# A nanobody against a Capnocytophaga DUF721 protein

A glycine sits within one of the helices of this site, and its missing side chain leaves room beside leucines and methionines, with charged residues nearby. The site belongs to our target, a DUF721 domain-containing protein from Capnocytophaga, and the binder is a nanobody.

Target: MSSYNLRYNSETPLKDVILAIFKRYNLNYGIDKVRVKEAWVEVMGKTIVRYTVNVRLQGSRLYVTLNNASLREDLNYGKSKLVNMLNEHLQKEVVKDIIFL

Starting nanobody: QVQLQESGGGLVQAGDSLRLSCAASGRTSSIKVVGWFRQAPGKEREFVAASMLFTLYADSVKGRFTISRNNAKNTVYLQMNSLKPEDTAVYYCVALSRDYLNIDYLEEVADYWGQGTQVTVSS

Backbone model:
Amino acid sequence: MSSYNLRYNSETPLKDVILAIFKRYNLNYGIDKVRVKEAWVEVMGKTIVRYTVNVRLQGSRLYVTLNNASLREDLNYGKSKLVNMLNEHLQKEVVKDIIFL
Amino acid sequence: QVQLQESGGGLVQAGDSLRLSCAASGRTSSIKVVGWFRQAPGKEREFVAASMLFTLYADSVKGRFTISRNNAKNTVYLQMNSLKPEDTAVYYCVALSRDYLNIDYLEEVADYWGQGTQVTVSS
């Protein structure tokens, strides 16, 4: 990830500095959205992924839709371990909670 | 360091039941995942069952095989019911010393393997 070298003097309007910060935040969050979906696939494997309808990151909450009620209950029981496994794979604290739908 | 020893294999008739045991010795408190693989003659080794956060079964054995565990005896079991000739294989017990859910790579990441026990199902 490239770093920003912004000039914070009279030559750089405050508006431009604020916009650059928002752009960097959105890029990092967009990367996390892609990476967490990939982490789900790698951590869970094909057997669980075939029951996964959707994976969506909103803030620090991961929403996972499963089309198998028994699997949903099993995964929900161990969701604190799943959070740890996902973040360990990501090497970053991206997910704080998982909501199974 | 963990050693795994399978037992309970043998020759049975189609429709019979058989219970495999896998005794673990050594530093068994570190074991987080246990499972079973099998290899039929001339075929690649395949996943059968695993006990991790929850149990997973290969589609070909689901409803017929049950994995279970006796922690006091450090022993893992595979109860095999309604056996078919296609279940004929050497059955291997495996163990892994960390939490893990992706069975696609369990064979590659497993820390410990038993030596195998032969199960033969005649028609």

Numbering is sequential along each chain rather than by an antibody scheme. All structures and outcomes here are computed predictions, untested by experiment.

In CDR2, the binder's L53 rests against that glycine, G78, and target L82, while its F54 meets target I48, L71, D74 and L75. In CDR3, its L101 lies on target M44 and M85, and its N102 and D104 hydrogen-bond to the target backbone. Binder D59 and D99 form salt bridges with target R50 and K81, respectively.

Each round mutates the reference, meaning the best design so far.

## The hydrophobic patch and its charged rim

Round 1 combines F54Q and I103S, and predicted binding is far worse than the reference's. The model finds no reliable pose. Glutamine puts a polar amide where a ring met target I48, L71 and L75, a plausible cost, though the binder also gives up I103, which grazed target T47.

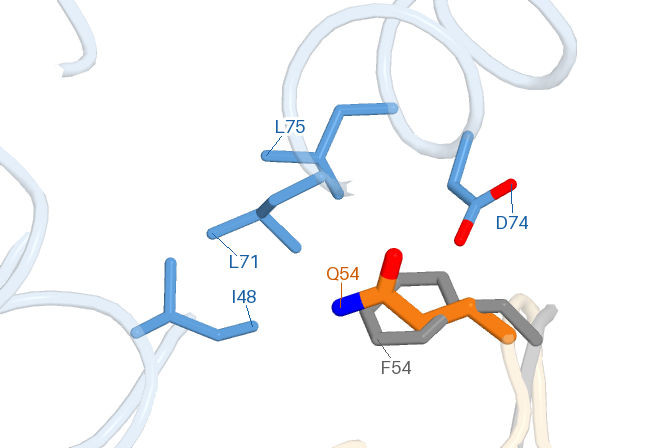
F54Q laid onto the earlier pose near target I48, L71, D74 and L75, with the old side chain gray, the new one orange and target residues blue. Throughout, dashed lines are the polar contacts of just the one model drawn; the text counts only contacts that most of the models share.

Round 2 is Y105K, which on this prediction would make binding stronger. The tyrosine only brushed target E42, whereas lysine forms a salt bridge with it. That charge pairing probably explains the gain, which comes even as binder F54 loses touch with target I48. Y105K enters the reference.

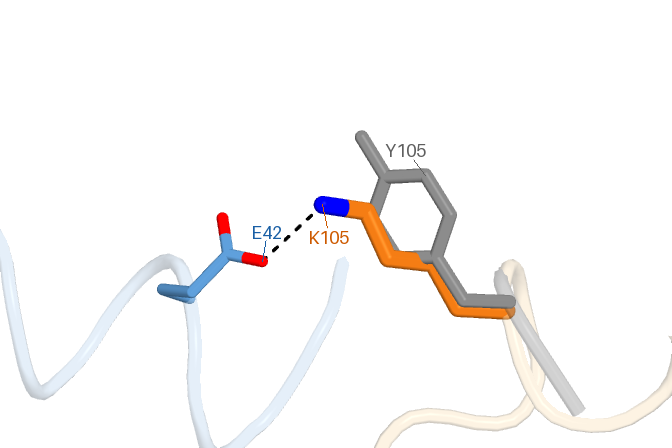
Y105K beside target E42.

## CDR3 along the target backbone and methionines

Round 3 pairs D99N with N102S, and I'd call it a heavy loser for predicted binding. No dependable pose emerges. Asparagine lacks the charge that paired binder D99 with target K81. Serine may be too short to replace binder N102, which hydrogen-bonded to the backbone of target E42 and lay against M44 and G45. Either change could be responsible.

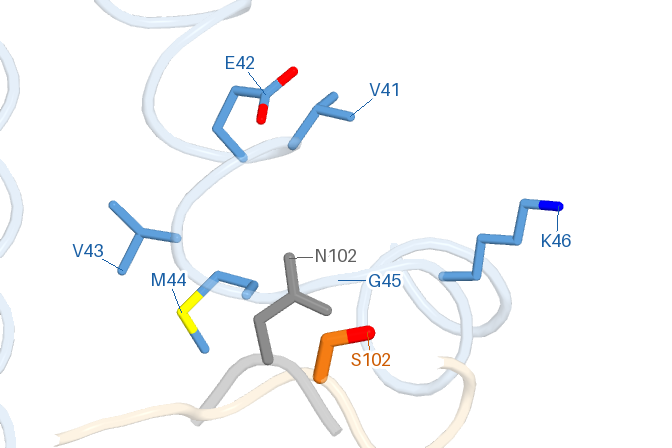
N102S beside target residues V41 through K46.

Round 4 is L101D, and modelled binding falls far below the reference's. The binder cannot be placed with confidence. Leucine covered target M44 and M85, and burying a carboxylate against methionines would strip away its water without offering a compensating charge.

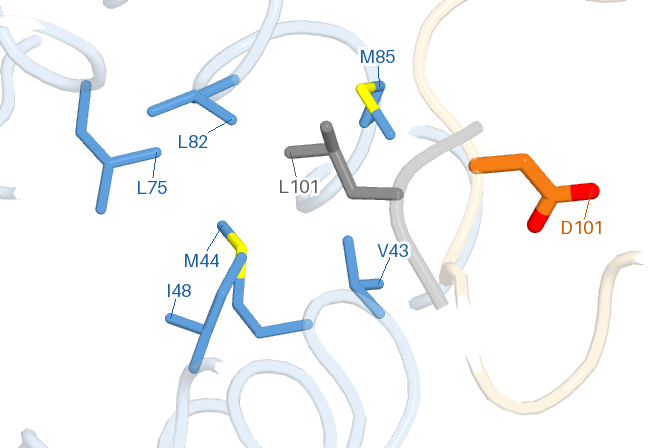
L101D laid onto the earlier pose near target M44, I48, L82 and M85.

## Side-chain shape in both loops

Round 5 brings F54I and I103V, which together should make binding stronger, according to the model. Isoleucine keeps target D74 and L75 and trades L71 for I48. Valine lightly touches target T47, where the reference's I103 has no steady contact, and binder L56 now meets T47 too. Smaller side chains may let the loops settle better, but we cannot divide the credit. Both are carried forward.

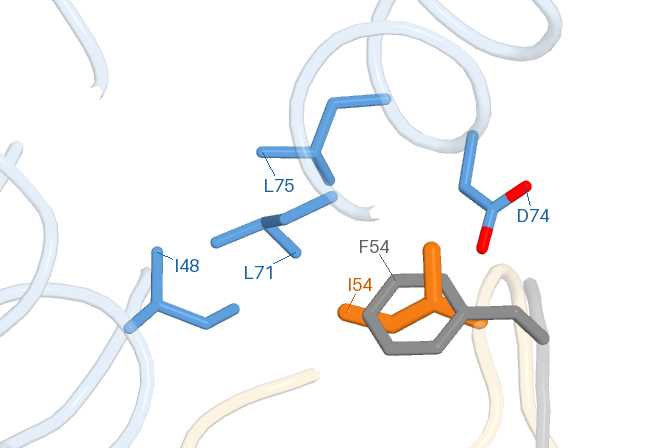
F54I among target I48, L71, D74 and L75.

Round 6 is L101F, a big loser for predicted binding. The ring keeps target M44 and M85 and exchanges I48 for L82. Around it, binder L53 loses target L82, binder D99 loses M85 and binder N102 loses M44, while binder K62 approaches the like-charged target R50. A rigid ring appears to crowd its neighbors, so hydrophobicity alone is not enough.

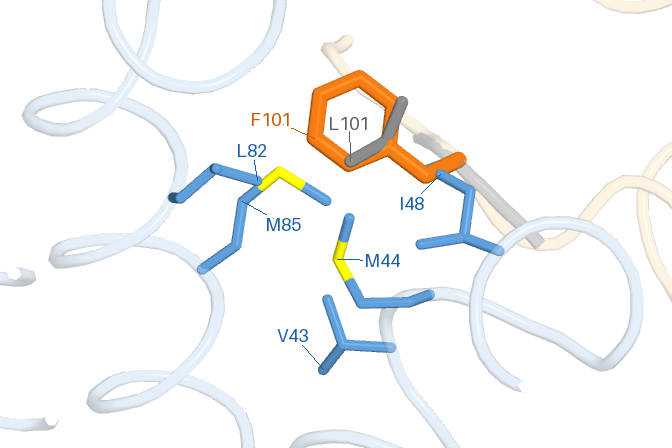
L101F among target M44, I48, L82 and M85.

Round 7 combines I54P and D104A, and computed binding is much poorer than the reference's. There is no trustworthy pose. Proline constrains the CDR2 backbone where isoleucine met the hydrophobic patch, and alanine cannot make the side-chain hydrogen bond available to binder D104 at target K46. Both are plausible costs.

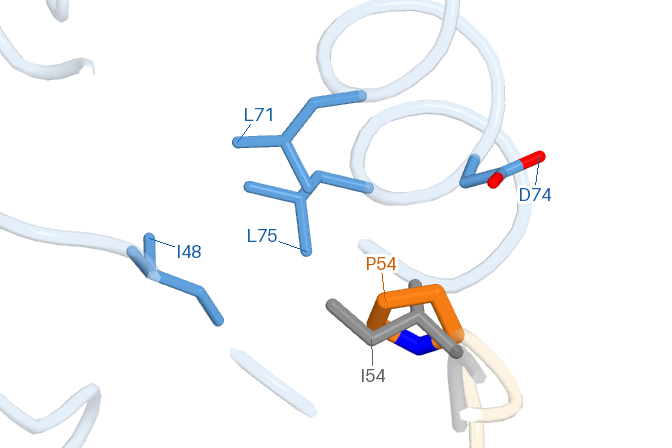
I54P near target I48, L71, D74 and L75.

Round 8 pairs D59Y with V103L, which on this prediction would weaken binding. Tyrosine gives up the salt bridge to target R50 and finds no lasting contact. Leucine sits more fully against target T47 than valine did, but any benefit seems too small to offset the missing charge pair.

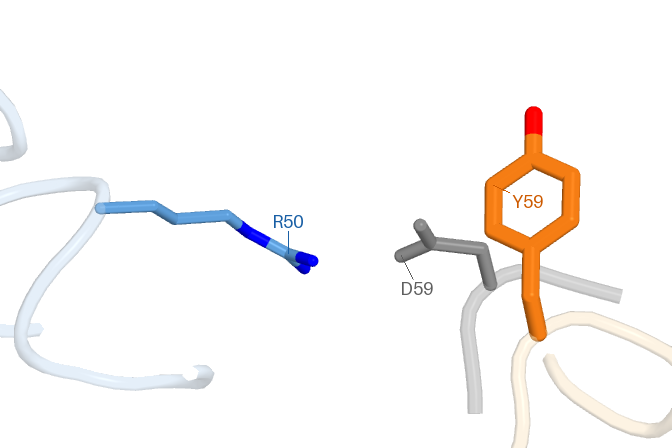
D59Y beside target R50.

Round 9 is L53I, and I'd call it neutral for predicted binding. Leucine touched target G78, K81 and L82, while isoleucine touches K81 and M85. One hydrophobic contact apparently substitutes for another, and the reference keeps L53.

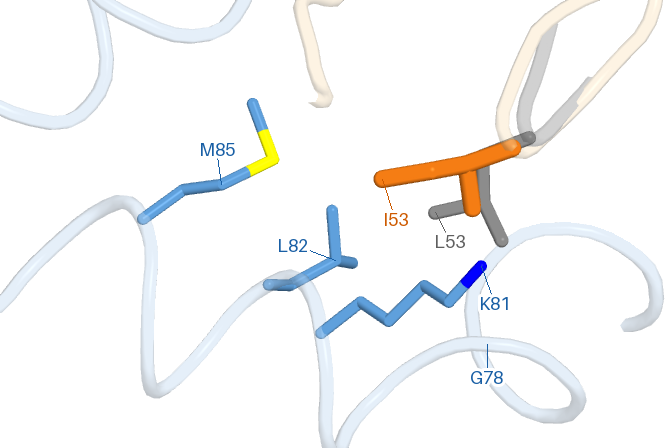
L53I near target G78, K81, L82 and M85.

## Contacts on the two sides of the site

Round 10 combines I54L and K105N, and predicted binding is worse than the reference's. Leucine only skims target I48, L71, D74 and L75, and binder L56 comes away from target T47. Asparagine loses the salt bridge to target E42. Looser packing and the lost charge may both contribute.

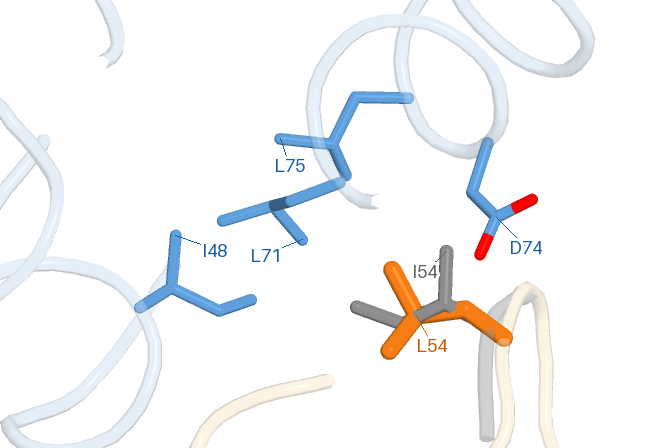
I54L near target I48, L71, D74 and L75.

Round 11 is D104W, which the model expects to make binding far weaker. It yields no credible pose. Aspartate lay against target K46 and hydrogen-bonded to its backbone. Tryptophan cannot accept a hydrogen bond as a carboxylate does, and it may also be too bulky here.

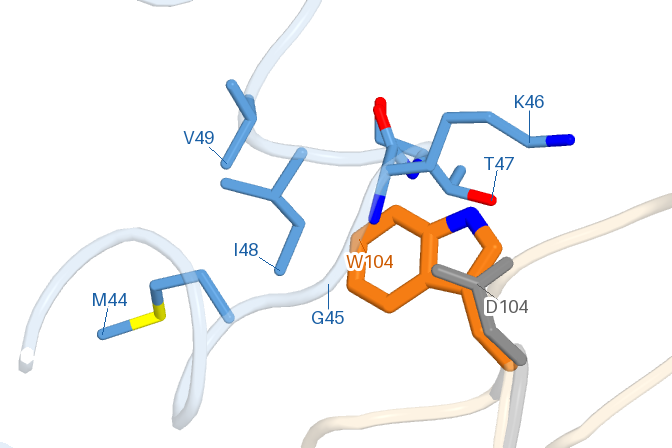
D104W laid onto the earlier pose near target residues M44 through V49.

Round 12 pairs L53D with D104S, a heavy loser for predicted binding. The binder's placement becomes uncertain. Aspartate brings charge to where leucine met target G78, K81 and L82, and serine may not reach the backbone of target K46. The two effects cannot be separated.

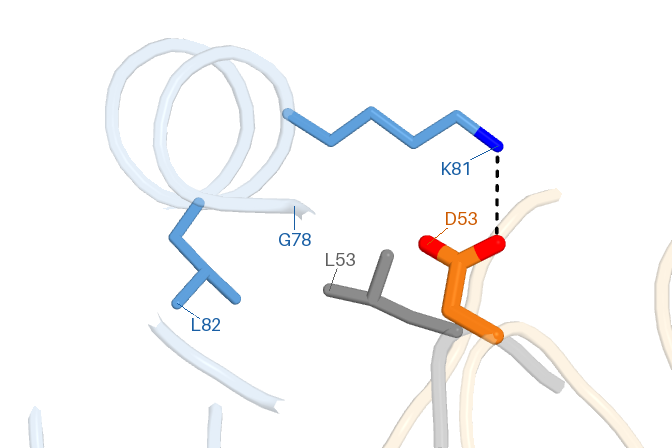
L53D near target G78, K81 and L82.

Round 13 brings I54K and D59Q, and modelled binding drops below the reference's. Lysine forms a salt bridge with target D74 and touches L71, but leaves I48 and L75. Glutamine loses the bridge to target R50. A new salt bridge, then, need not repay what is surrendered with it.

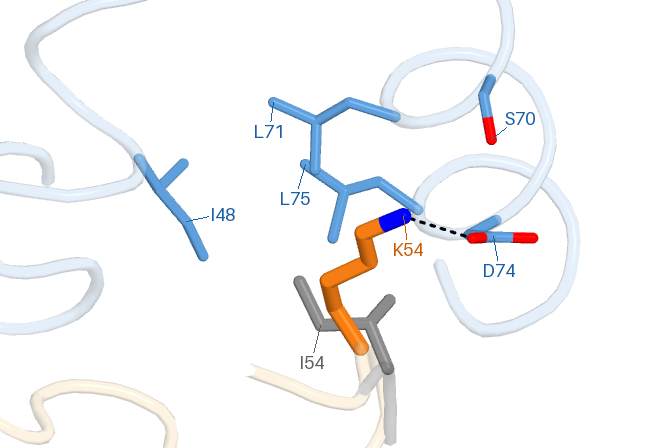
I54K near target I48, L71, D74 and L75.

Round 14 combines I54L and K105Y, which on this prediction would make binding much weaker. Leucine retains only target L75, tyrosine merely brushes target E42, and binder L101 loses target I48. Rounds 10 and 14 share I54L, so the deeper drop here suggests that tyrosine suits position 105 even less than asparagine does.

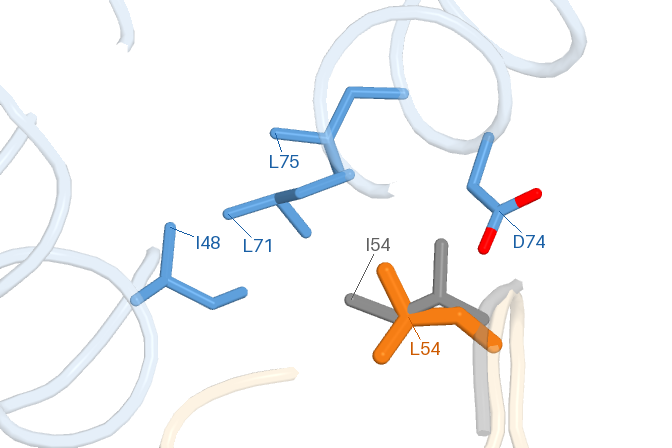
I54L beside target I48, L71, D74 and L75.

## The helix around target G78 and the adjoining methionines

Round 15 pairs L53T with L101P, and I'd call it a major loser for predicted binding. No convincing pose results. Threonine offers less hydrophobic surface to target G78 and L82, while proline may bend CDR3 and uncover target M44, I48 and M85.

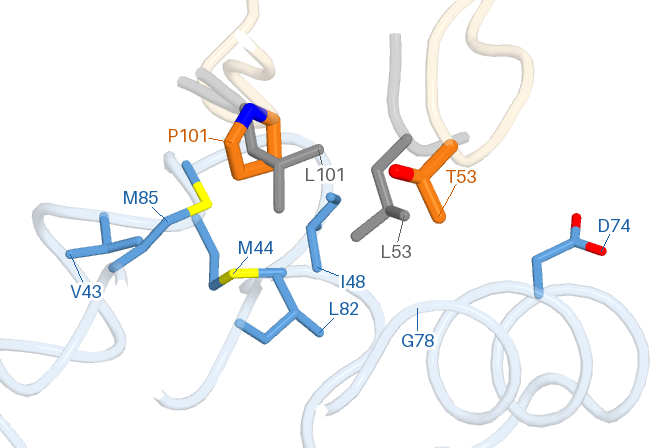
L101P and L53T near target M44, I48, G78, L82 and M85.

Round 16 combines L53W and L101M, and predicted binding is better than the reference's. Tryptophan keeps target G78, K81 and L82, extends to M85 and hydrogen-bonds to the backbone of D74. The glycine presumably leaves room for the broad ring. Methionine holds target M44 and M85 but releases I48, and binder I54 loses target L75. Methionine's flexibility may help accommodate the tryptophan, though neither is tested alone. Both join the reference.

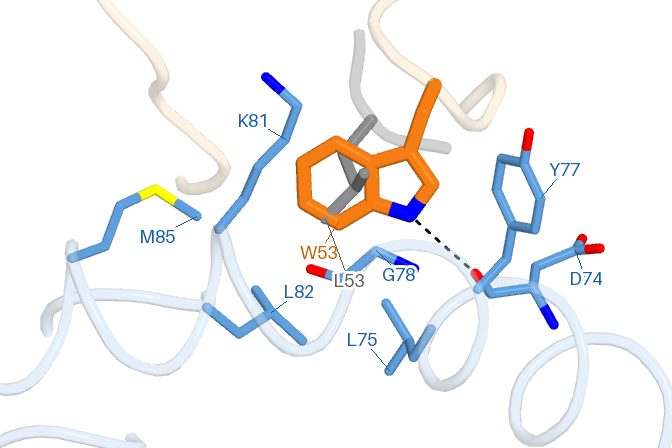
L53W beside target D74, G78, K81, L82 and M85.

Round 17 is M52A with I54A, which by the model's estimate would greatly weaken binding. Position 52 has no steady target contact before or after, and alanine at 54 still touches target D74. Elsewhere, binder W53 loses its hydrogen bond and binder D99 leaves target M85. New contacts from binder K62, D99 and M101 to target Y51, K81 and I48, respectively, do not compensate. The larger side chains may support the shape of CDR2, but the contacts explain this only partly.

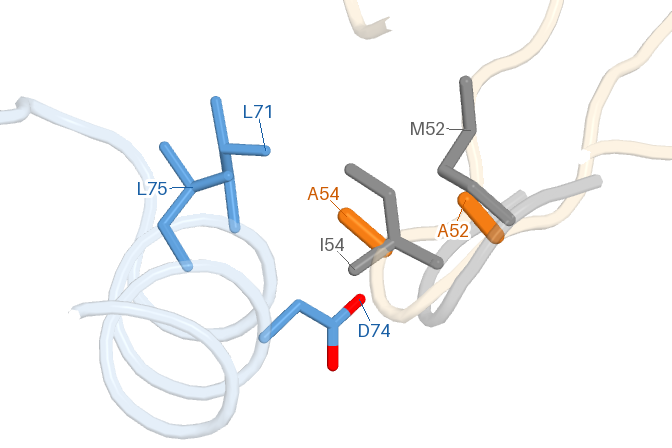
I54A, made together with M52A, near target L71, D74 and L75.

Round 18 is D99I, a loser for predicted binding. Isoleucine keeps contact with target M85 but cannot form the salt bridge to K81, and binder W53 slips off M85. The position seems to need its negative charge.

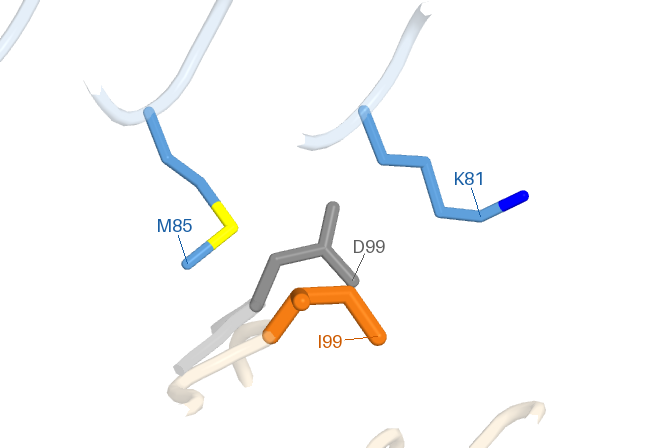
D99I beside target K81 and M85.

## What the target wants from a binder

The best design comes from round 16 and carries L53W, F54I, L101M, I103V and Y105K. Its modelled interface is confident, and it is predicted to bind far better than the starting nanobody.

Final nanobody: QVQLQESGGGLVQAGDSLRLSCAASGRTSSIKVVGWFRQAPGKEREFVAASMWITLYADSVKGRFTISRNNAKNTVYLQMNSLKPEDTAVYYCVALSRDYMNVDKLEEVADYWGQGTQVTVSS

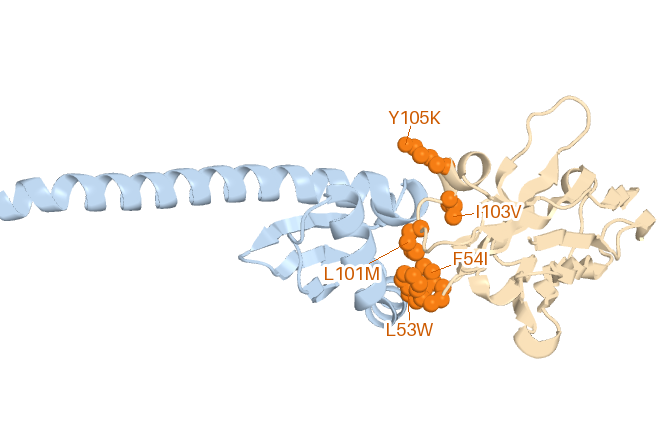
The final complex, with the target pale blue, the binder pale orange and side chains that differ from the start as orange spheres.

The predictions favor a hydrophobic center. Binder position 53 takes tryptophan over target G78, and position 101 takes methionine or leucine against target M44 and M85. Position 54 does best with isoleucine, although its support comes from paired mutations.

Around that center, they favor complementary charges: binder K105 for target E42, binder D99 for target K81 and, on less direct evidence, binder D59 for target R50. They also favor keeping the binder's N102 and D104, which hydrogen-bond to the target backbone between E42 and K46.

The clearest things to avoid are aspartate or phenylalanine at 101, tryptophan at 104 and isoleucine at 99, each of which lowers predicted binding on its own. Prolines and polar replacements at the hydrophobic positions also fare poorly, though most are tested only in pairs.